The target is an SseB family protein from Nocardia, or possibly one domain of it. The site is a largely nonpolar surface where strands meet helices and loops.

Target sequence: MGDEDGVARFRSEVAAFYAGFGQSELLVSAFRDAVLFVPLTGDDRIFTSEVGGVHWICAFTSVEELAAYWQRRGAVTPPREYRYHTLRGDRLAEYAAGRAKPTGVMVDAVGTTPMAFPPAIQEDQKGTATVGVV

Starting binder, a 119-residue nanobody: QVKLQESGGGLVQPGGSLRLSCASSVPISNILLIGWYRQAPGKQRELVAGIVNGGLTLYADSVKGRFTISRDDAKNTVFLQMNSLTTEDTAVYYCNALLFTPRGLQDYWGQGTQVTVSS

This is the structural model for those sequences.
């Protein structure tokens, strides 16, 4: 039960990448299986941050990482309580792929080892939908 | 304030190679994602290759196997090695850096470097 929070394998694969020993397929598999904290807006939609026509879902491996994100946002008053959902990475990837705008996932953006999963470069859905990790 | 400077563009024949560089004014270890984008005349700007902090890479299908993105943290530089170029690769190539700031995620663009593949 060492990875019962649903993120231990994901954290391990991220650490392997930062140490120079990462393997993309293992990281993607671990992301898809991870249970991530995903902030919600005031109307209970998934929070996104838009940059240059790309929408980013900021997801977190812990409530501490989520709280750190809001504390680091200098232009936004941190909420007294954090609104979030927990989602598996594969569900989050499917959500991102289904959006009209290119949407990626940024995990632990203010942590010591952040990891980006950009949107799929091919937007045409002629086969299996893909979140932008490959 | 991040400044990005591309270099390495130019005129090359089909089948040739070019190496693009993107030099950053800040440590690239602080950048969440560095991407190479291109824009051909009359087309939308498209992501060609990206490298995330930690080293994960991604490529558009049209360049996979021909282009290689890499980083040298000591030089604060990201490279795009472009091999087996075709006329379809003709475009202005831009470097983009995505960072976290107190205002949230923000990106920064270089000025672009022209790549022309022509016989």
């Amino acid at each position: 039960m060492g990875d019962e929070d649903g993120v231990a394998r994901f954290r391990s694969e991220v650490a392997a990448f930062y140490a120079g020993f990462g393997q993309s397929e293992l990281l993607v598999s671990a992301f898809r299986d991870a249970v991530l904290f995903v902030p919600l807006t005031g109307d209970d939609r998934i929070f996104t941050s838009e940059v240059g026509g790309v929408h980013w879902i900021c997801a977190f491996t812990s409530v501490e990482e989520l709280a750190a994100y809001w504390q680091r946002r200098g232009a936004v008053t941190p909420p007294r309580e954090y609104r979030y959902h927990t989602l598996r990475g594969d569900r989050l990837a499917e959500y991102a792929a289904g959006r009209a705008k290119p949407t990626g996932v940024m995990v632990d953006a203010v942590g010591t080892t952040p990891m980006a999963f950009p949107p799929a470069i091919q937007e045409d859905q002629k086969g299996t939908a893909t979140v932008g990790v490959v | 304030q991040v400044k990005l400077q591309e270099s390495g563009g130019g005129l090359v024949q089909p089948g040739g190679s070019l190496r693009l560089s993107c030099a950053s004014s800040v440590p690239i270890s602080n950048i969440l994602l560095i991407g190479w984008y291109r824009q051909a005349p009359g087309k939308q700007r498209e992501l060609v290759a990206g490298i995330v902090n930690g080293g994960l890479t991604l490529y558009a299908d049209s360049v996979k196997g021909r282009f290689t993105i890499s980083r040298d943290d000591a030089k604060n530089t990201v490279f795009l090695q472009m091999n087996s170029l075709t006329t379809e690769d003709t475009a202005v190539y831009y470097c983009n850096a995505l960072l976290f700031t107190p205002r949230g995620l923000q990106d920064y663009w270089g000025q672009g470097t022209q790549v022309t593949v022509s016989s």

Numbering runs sequentially along each chain, and substitutions always refer to the binder. At the start, CDR1 lies against the target's W56, M106 and P114, CDR2 spans F17 to P118, and CDR3 reaches from V51 to R73. All structures and outcomes here are computed, and none has been tested by experiment.

## Variant 1: G55F, L58W, D107W

Binder G55 grazes target F17, L58 rests on target P118 and I121, and D107 lies against target V51. With aromatic rings at all three positions, the binder is predicted to be far looser than the starting design. No reliable pose emerges. The added bulk may not fit, but no single substitution can be blamed.

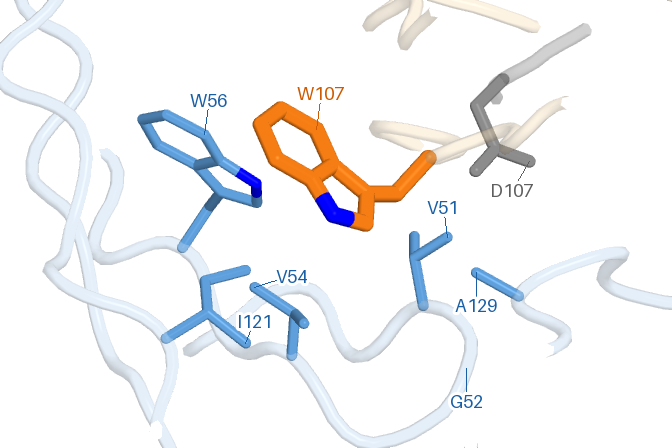
D107W near target V51, G52, V54 and W56, with the old side chain gray, the new one orange and target residues blue. Dashes in these pictures mark polar contacts in a single prediction; the text follows the consensus of the predictions, so the two can differ.

## Variant 2: T101E, P102Y

In CDR3, T101 brushes target R73, while P102 hydrogen-bonds through its backbone to target R73 and G74. The computed effect of the pair is destabilizing. E101 finds no lasting partner, and Y102 only skims target R72. Binder R103 now meets target R73, but this probably fails to repay the lost hydrogen bonds.

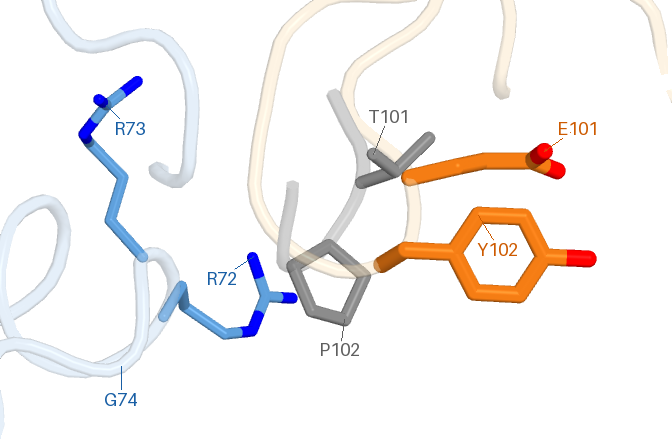
P102Y and T101E beside target R72, R73 and G74.

## Variant 3: G54D

G54, in CDR2, makes glancing contact with target F17 and Y18. The binder bearing G54D is predicted to stick far worse than the starting design. It has no dependable pose to inspect, but a likely cause is the cost of stripping water from a carboxylate beside aromatic rings.

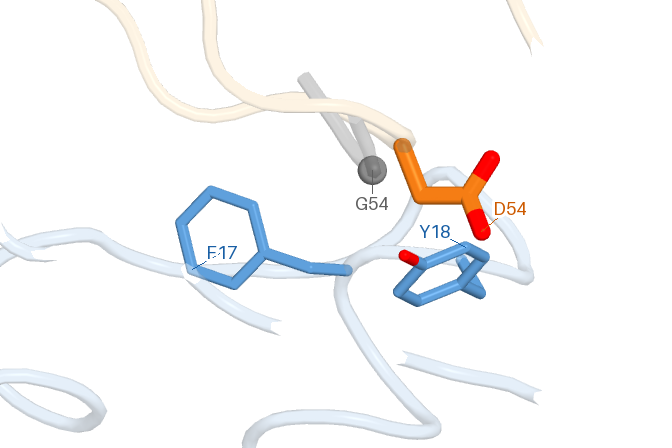
G54D near target F17 and Y18, with the variant laid onto the earlier design's pose.

## Variant 4: G54M, L58Y, L105V

Binder G54 grazes target F17 and Y18, L58 covers target P118 and I121, and L105 rests on target W56. These substitutions are expected to make binding far weaker. The binder docks differently, with M54 among target F17, S24, L27, M115 and F117, Y58 on target P118 and P119, and V105 on target M106. Methionine's extensive packing may come at the expense of the fit elsewhere.

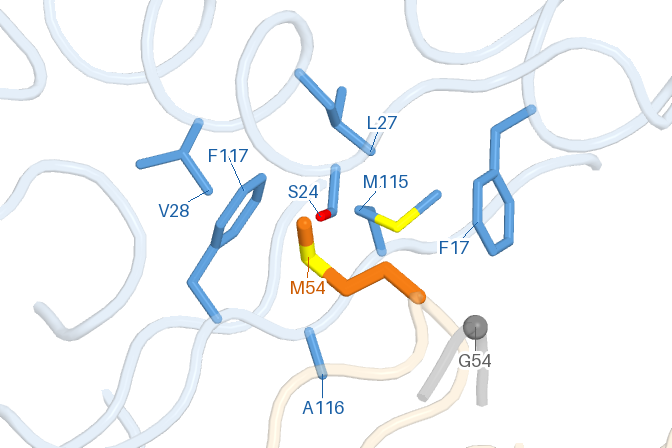
G54M among target F17, S24, L27, M115 and F117, with the old binder laid onto the new pose.

## Variant 5: G54A

Here the glycine beside target F17 and Y18 gains just a methyl group. The result is a predicted tighter binder, which becomes the current lead. A54 nestles against target Y18 and M115, although binder L58 and A60 lose contact with target I121. A methyl probably fills a small gap without aspartate's charge or methionine's bulk.

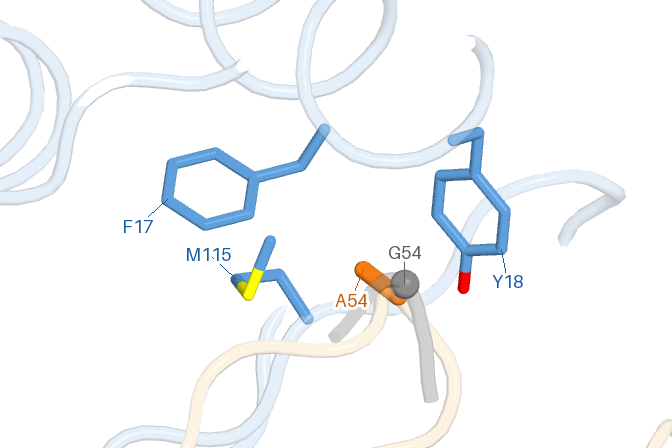
G54A beside target F17, Y18 and M115.

## Variant 6: L98N, F100K, D107S

Binder L98 touches target V51 and W56, F100 sits among target Y69, R72, R73 and V110, and D107 meets target V51. The modelled verdict is strongly destabilizing relative to the current lead. In a different pose, N98 keeps only V51, S107 has no regular partner, and K100 lies along target V110 and G111, hydrogen-bonding to the latter's backbone. Losing two hydrophobic side chains together may be too costly.

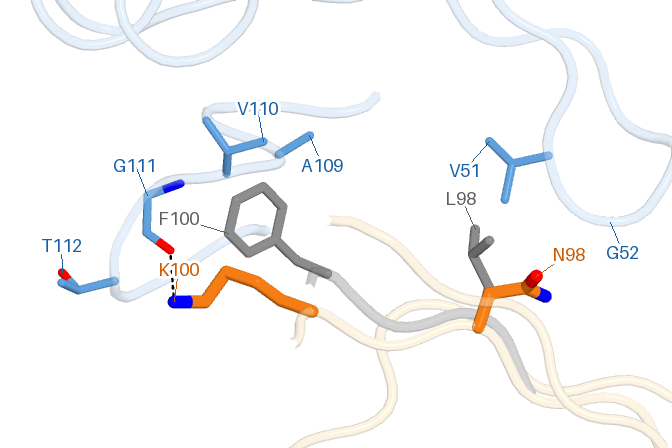
F100K and L98N near target V51, V110 and G111, with the old binder laid onto the new pose.

## Variant 7: F100K

This variant isolates the replacement of the ring lying among target Y69, R72, R73 and V110. It is predicted to stick far worse than the current lead. K100 again bonds to the backbone of target G111, and the binder shifts. Its Y37 and N53 gain hydrogen bonds to target G52 and Y18, while A54 leaves Y18 and M115. In this background, the new bonds apparently cannot replace the lost packing.

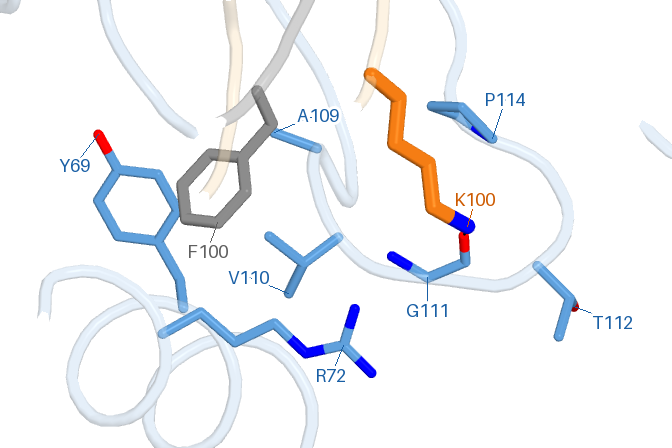
F100K among target Y69, R72, V110 and G111.

## Variant 8: L58S

In the current lead, L58 touches target P118 and A129. Serine is expected to make binding neither stronger nor weaker, and the lead is unchanged. S58 holds no persistent contact, which suggests that the leucine contributes little here.

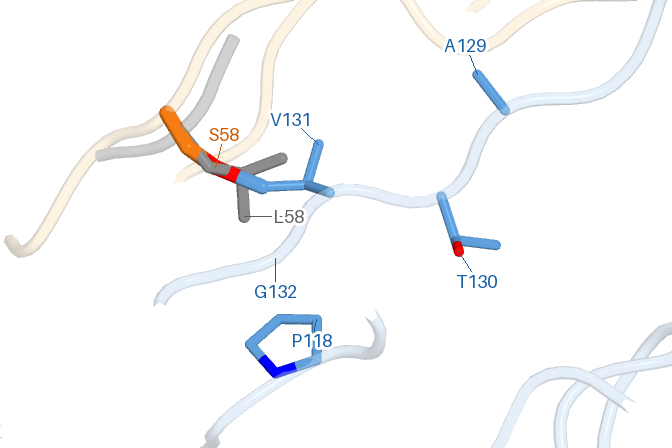
L58S near target P118 and A129.

## Variant 9: L105N

Binder L105 rests on the indole ring of target W56. With asparagine there, the predicted binding is far looser. N105 hydrogen-bonds to target S49 and touches V51 instead, and the binder shifts, trading the same contacts elsewhere as in variant 7. A polar amide is probably a poor substitute for leucine over tryptophan.

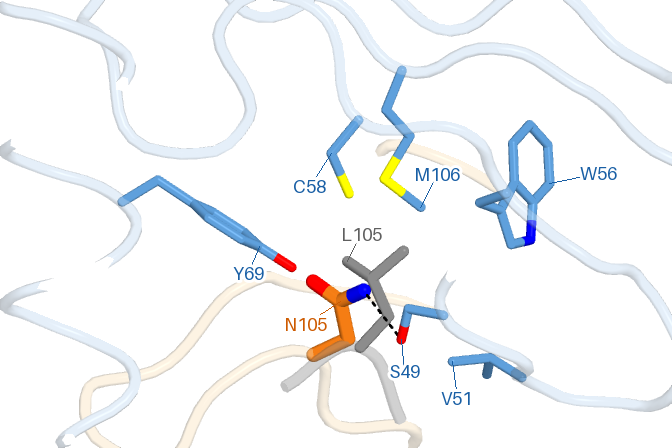
L105N near target S49, V51 and W56.

## Variant 10: L58S, F100K, Q106G

Binder L58 touches target P118 and A129, F100 lies among target Y69, R72, R73 and V110, and Q106 brushes target V51. The combination is computed to stabilize binding, and all three substitutions enter the current lead.

The pose shifts and A54 leaves target Y18 and M115, but hydrogen bonds form to the target's backbone: S58 to P119, K100 to G111, Y37 to G52, and N53 to P114 and A116. G106 still only brushes V51. Since L58S alone is predicted to be neutral and F100K alone very harmful, context matters. Glycine's flexibility may help CDR3 settle, but Q106G is never tried alone.

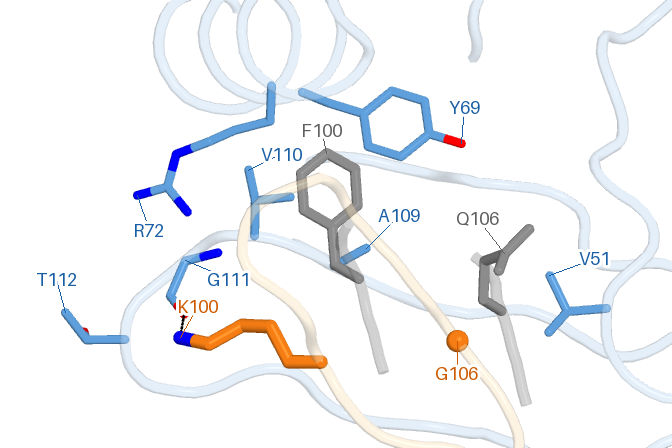
F100K and Q106G with target V51, R72, V110 and G111.

## Variant 11: L33F, L98N

Binder L33 lies against target W56, and L98 against both V51 and W56. The binder bearing this pair is predicted to stick better, and it becomes the current lead.

F33 spreads across target V54, W56 and P119, while N98 keeps V51 and hydrogen-bonds to W56. Binder Y37 moves its bond from target G52 to G53, and binder V52 reaches target F117. The tryptophan plausibly benefits from both an aromatic neighbour and a polar partner, though the two contributions cannot be separated.

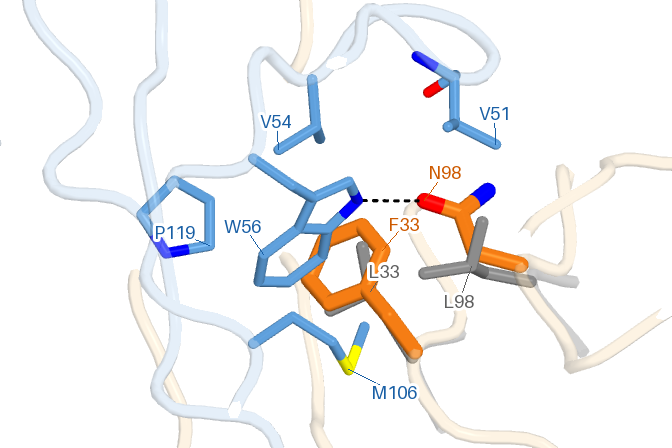
L33F and L98N around target V51, V54, W56 and P119.

## Variant 12: S58G, Y59L, P102Y

Binder S58 bonds to the backbone of target P119 and touches I121, Y59 skims I121, and P102 now only grazes target R72. Binding is expected to stay about the same, so the lead stands. G58 loses the bond, while Y102 leans on R72 and binder R103 replaces T101 as its hydrogen-bond partner. Gains and losses may cancel. Unlike in variant 2, the proline has no hydrogen bonds to lose.

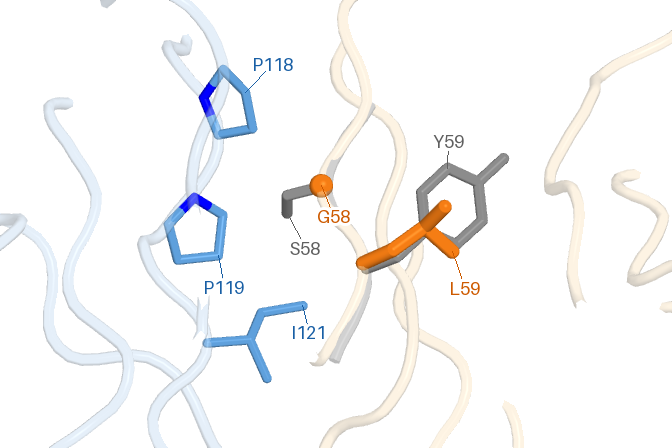
S58G and Y59L near target P118, P119 and I121.

## Variant 13: I28L, V52S, D107S

Binder I28 has no regular partner, V52 lies on target A116, F117 and P118, and D107 touches target V51 and G52, bonding to the latter's backbone. The variant is predicted to be about as tight as the current lead, which stays. L28 remains uninvolved, S52 keeps A116 and P118, and S107 is scarcely in contact. N98's bond to target W56 also disappears, while F33 gains target P118. The lost contacts seem individually dispensable, or compensated.

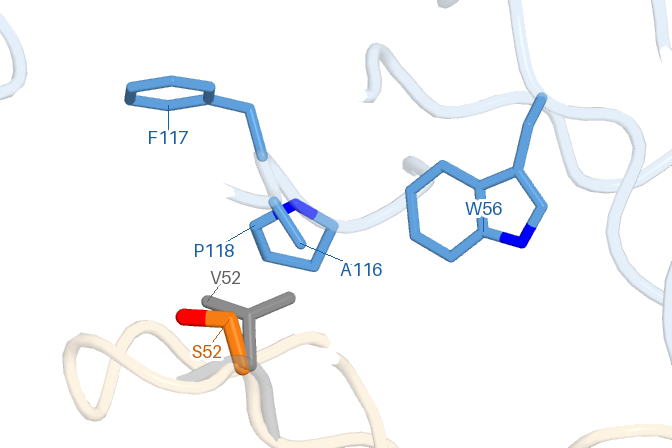
V52S beside target A116, F117 and P118.

## Variant 14: L56W, K100W, R103D

Binder L56 sits on target V28, F117 and P118. K100 bonds to target G111 and lies against V110 and the like-charged R72, while R103 skims target R72 and R73. The computed verdict is strongly destabilizing. W56 of the binder adds contacts with target S24 and L27, W100 meets target Y69 and V110 without the G111 bond, and D103 has no steady partner. Binder N53 and L105 also lose some packing, so the large rings may disturb the surrounding fit.

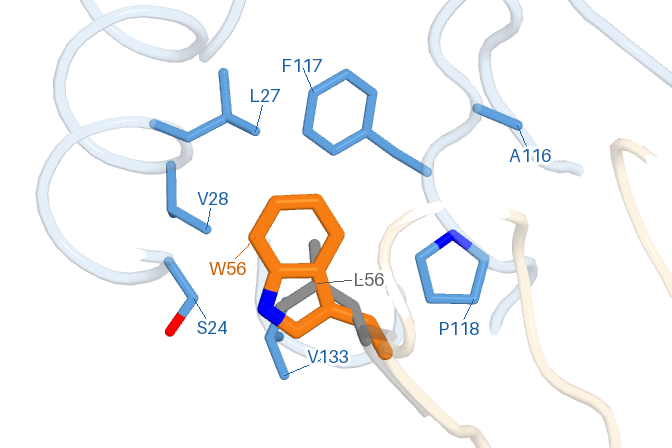
L56W among target S24, L27, V28, F117 and P118.

## Variant 15: N53A, L56I, Y59I

Binder N53 hydrogen-bonds to target Y18 and the backbone of P114 and A116. L56 covers target V28, F117 and P118, and Y59 brushes target I121. The variant is predicted to stick about as well as the current lead and is not kept. I56 preserves leucine's contacts and I59 stays marginal, while A53 gives up the bonds and touches target F17. The contacts do not explain why that loss costs so little.

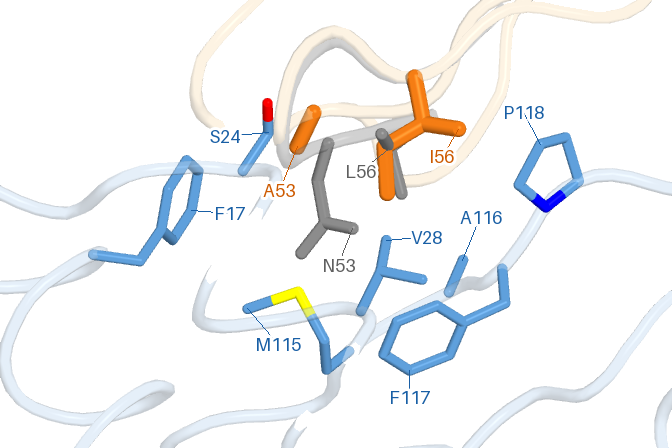
L56I and N53A near target F17, V28, A116, F117 and P118.

## Variant 16: A54L, P102W, D107L

Binder A54 now touches target F17, P102 grazes target R72, and D107 lies on target V51 and G52, bonding to the latter's backbone. These substitutions are expected to weaken binding. L54 reaches target F17, S24, L27 and M115, but binder L56 loses target V28. W102 makes only light contact, and L107 none that lasts. As in variant 4, a long side chain at 54 may crowd CDR2, though the other substitutions could be responsible.

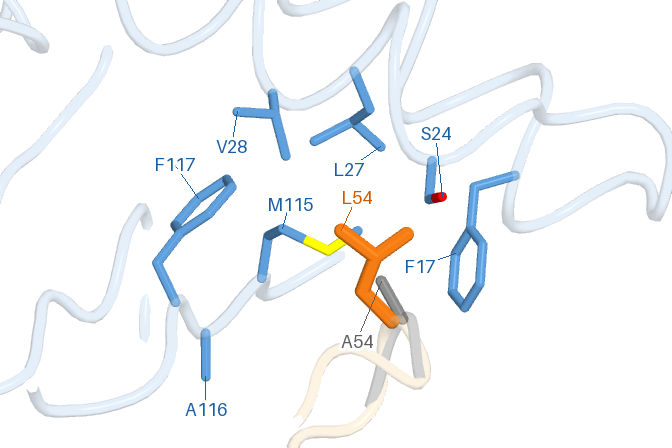
A54L among target F17, S24, L27 and M115.

## Variant 17: S58E

Binder S58 bonds to the backbone of target P119 and touches I121. With glutamate, the binder is predicted to be about as tight as the current lead, which is retained. E58 stretches along target P118 through I121, and that broader contact may offset the missing hydrogen bond.

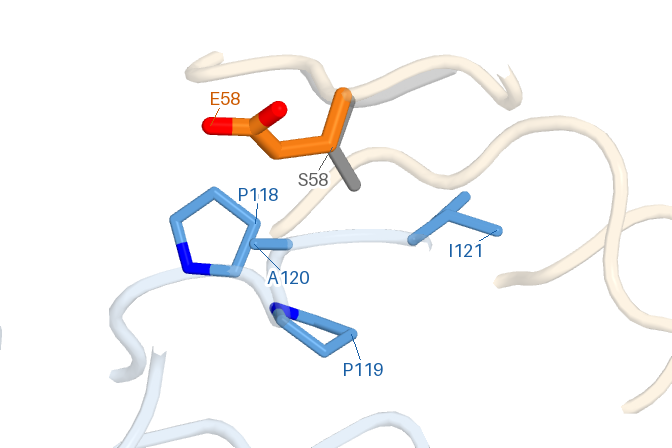
S58E along target P118, P119, A120 and I121.

## What the predictions favor

The best design overall is variant 11, carrying L33F, G54A, L58S, L98N, F100K and Q106G. Its interface is modelled with confidence, and its predicted binding is far better than the starting design's.

Final sequence: QVKLQESGGGLVQPGGSLRLSCASSVPISNILFIGWYRQAPGKQRELVAGIVNAGLTSYADSVKGRFTISRDDAKNTVFLQMNSLTTEDTAVYYCNANLKTPRGLGDYWGQGTQVTVSS

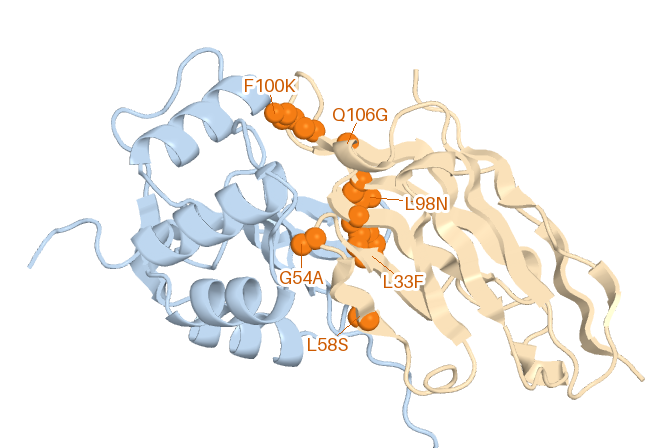
The whole final complex, with the target pale blue, the binder pale orange and side chains that differ from the start as orange spheres.

The predictions favor nonpolar cover around target W56. Leucine at binder 105 has the most direct support, while phenylalanine at 33 and asparagine at 98 are supported as a pair. On the target's F17 side, they favor a small alanine at binder 54 and a medium aliphatic residue, leucine or isoleucine, at 56 against V28, F117 and P118.

Hydrogen bonds to the target's backbone, from binder Y37, N53, S58, K100 and D107, complete the modelled interface, although those from 53, 58 and 107 can be lost with little predicted cost. Position 58 accepts serine, glycine or glutamate. Lysine at 100 is favored only in the company of S58 and G106; without them, phenylalanine does far better.

The predictions argue against aspartate at 54, asparagine at 105 and, less directly, long side chains at 54 or several large rings added at once. Extra contacts at one position are a poor guide unless the rest of the binder still fits.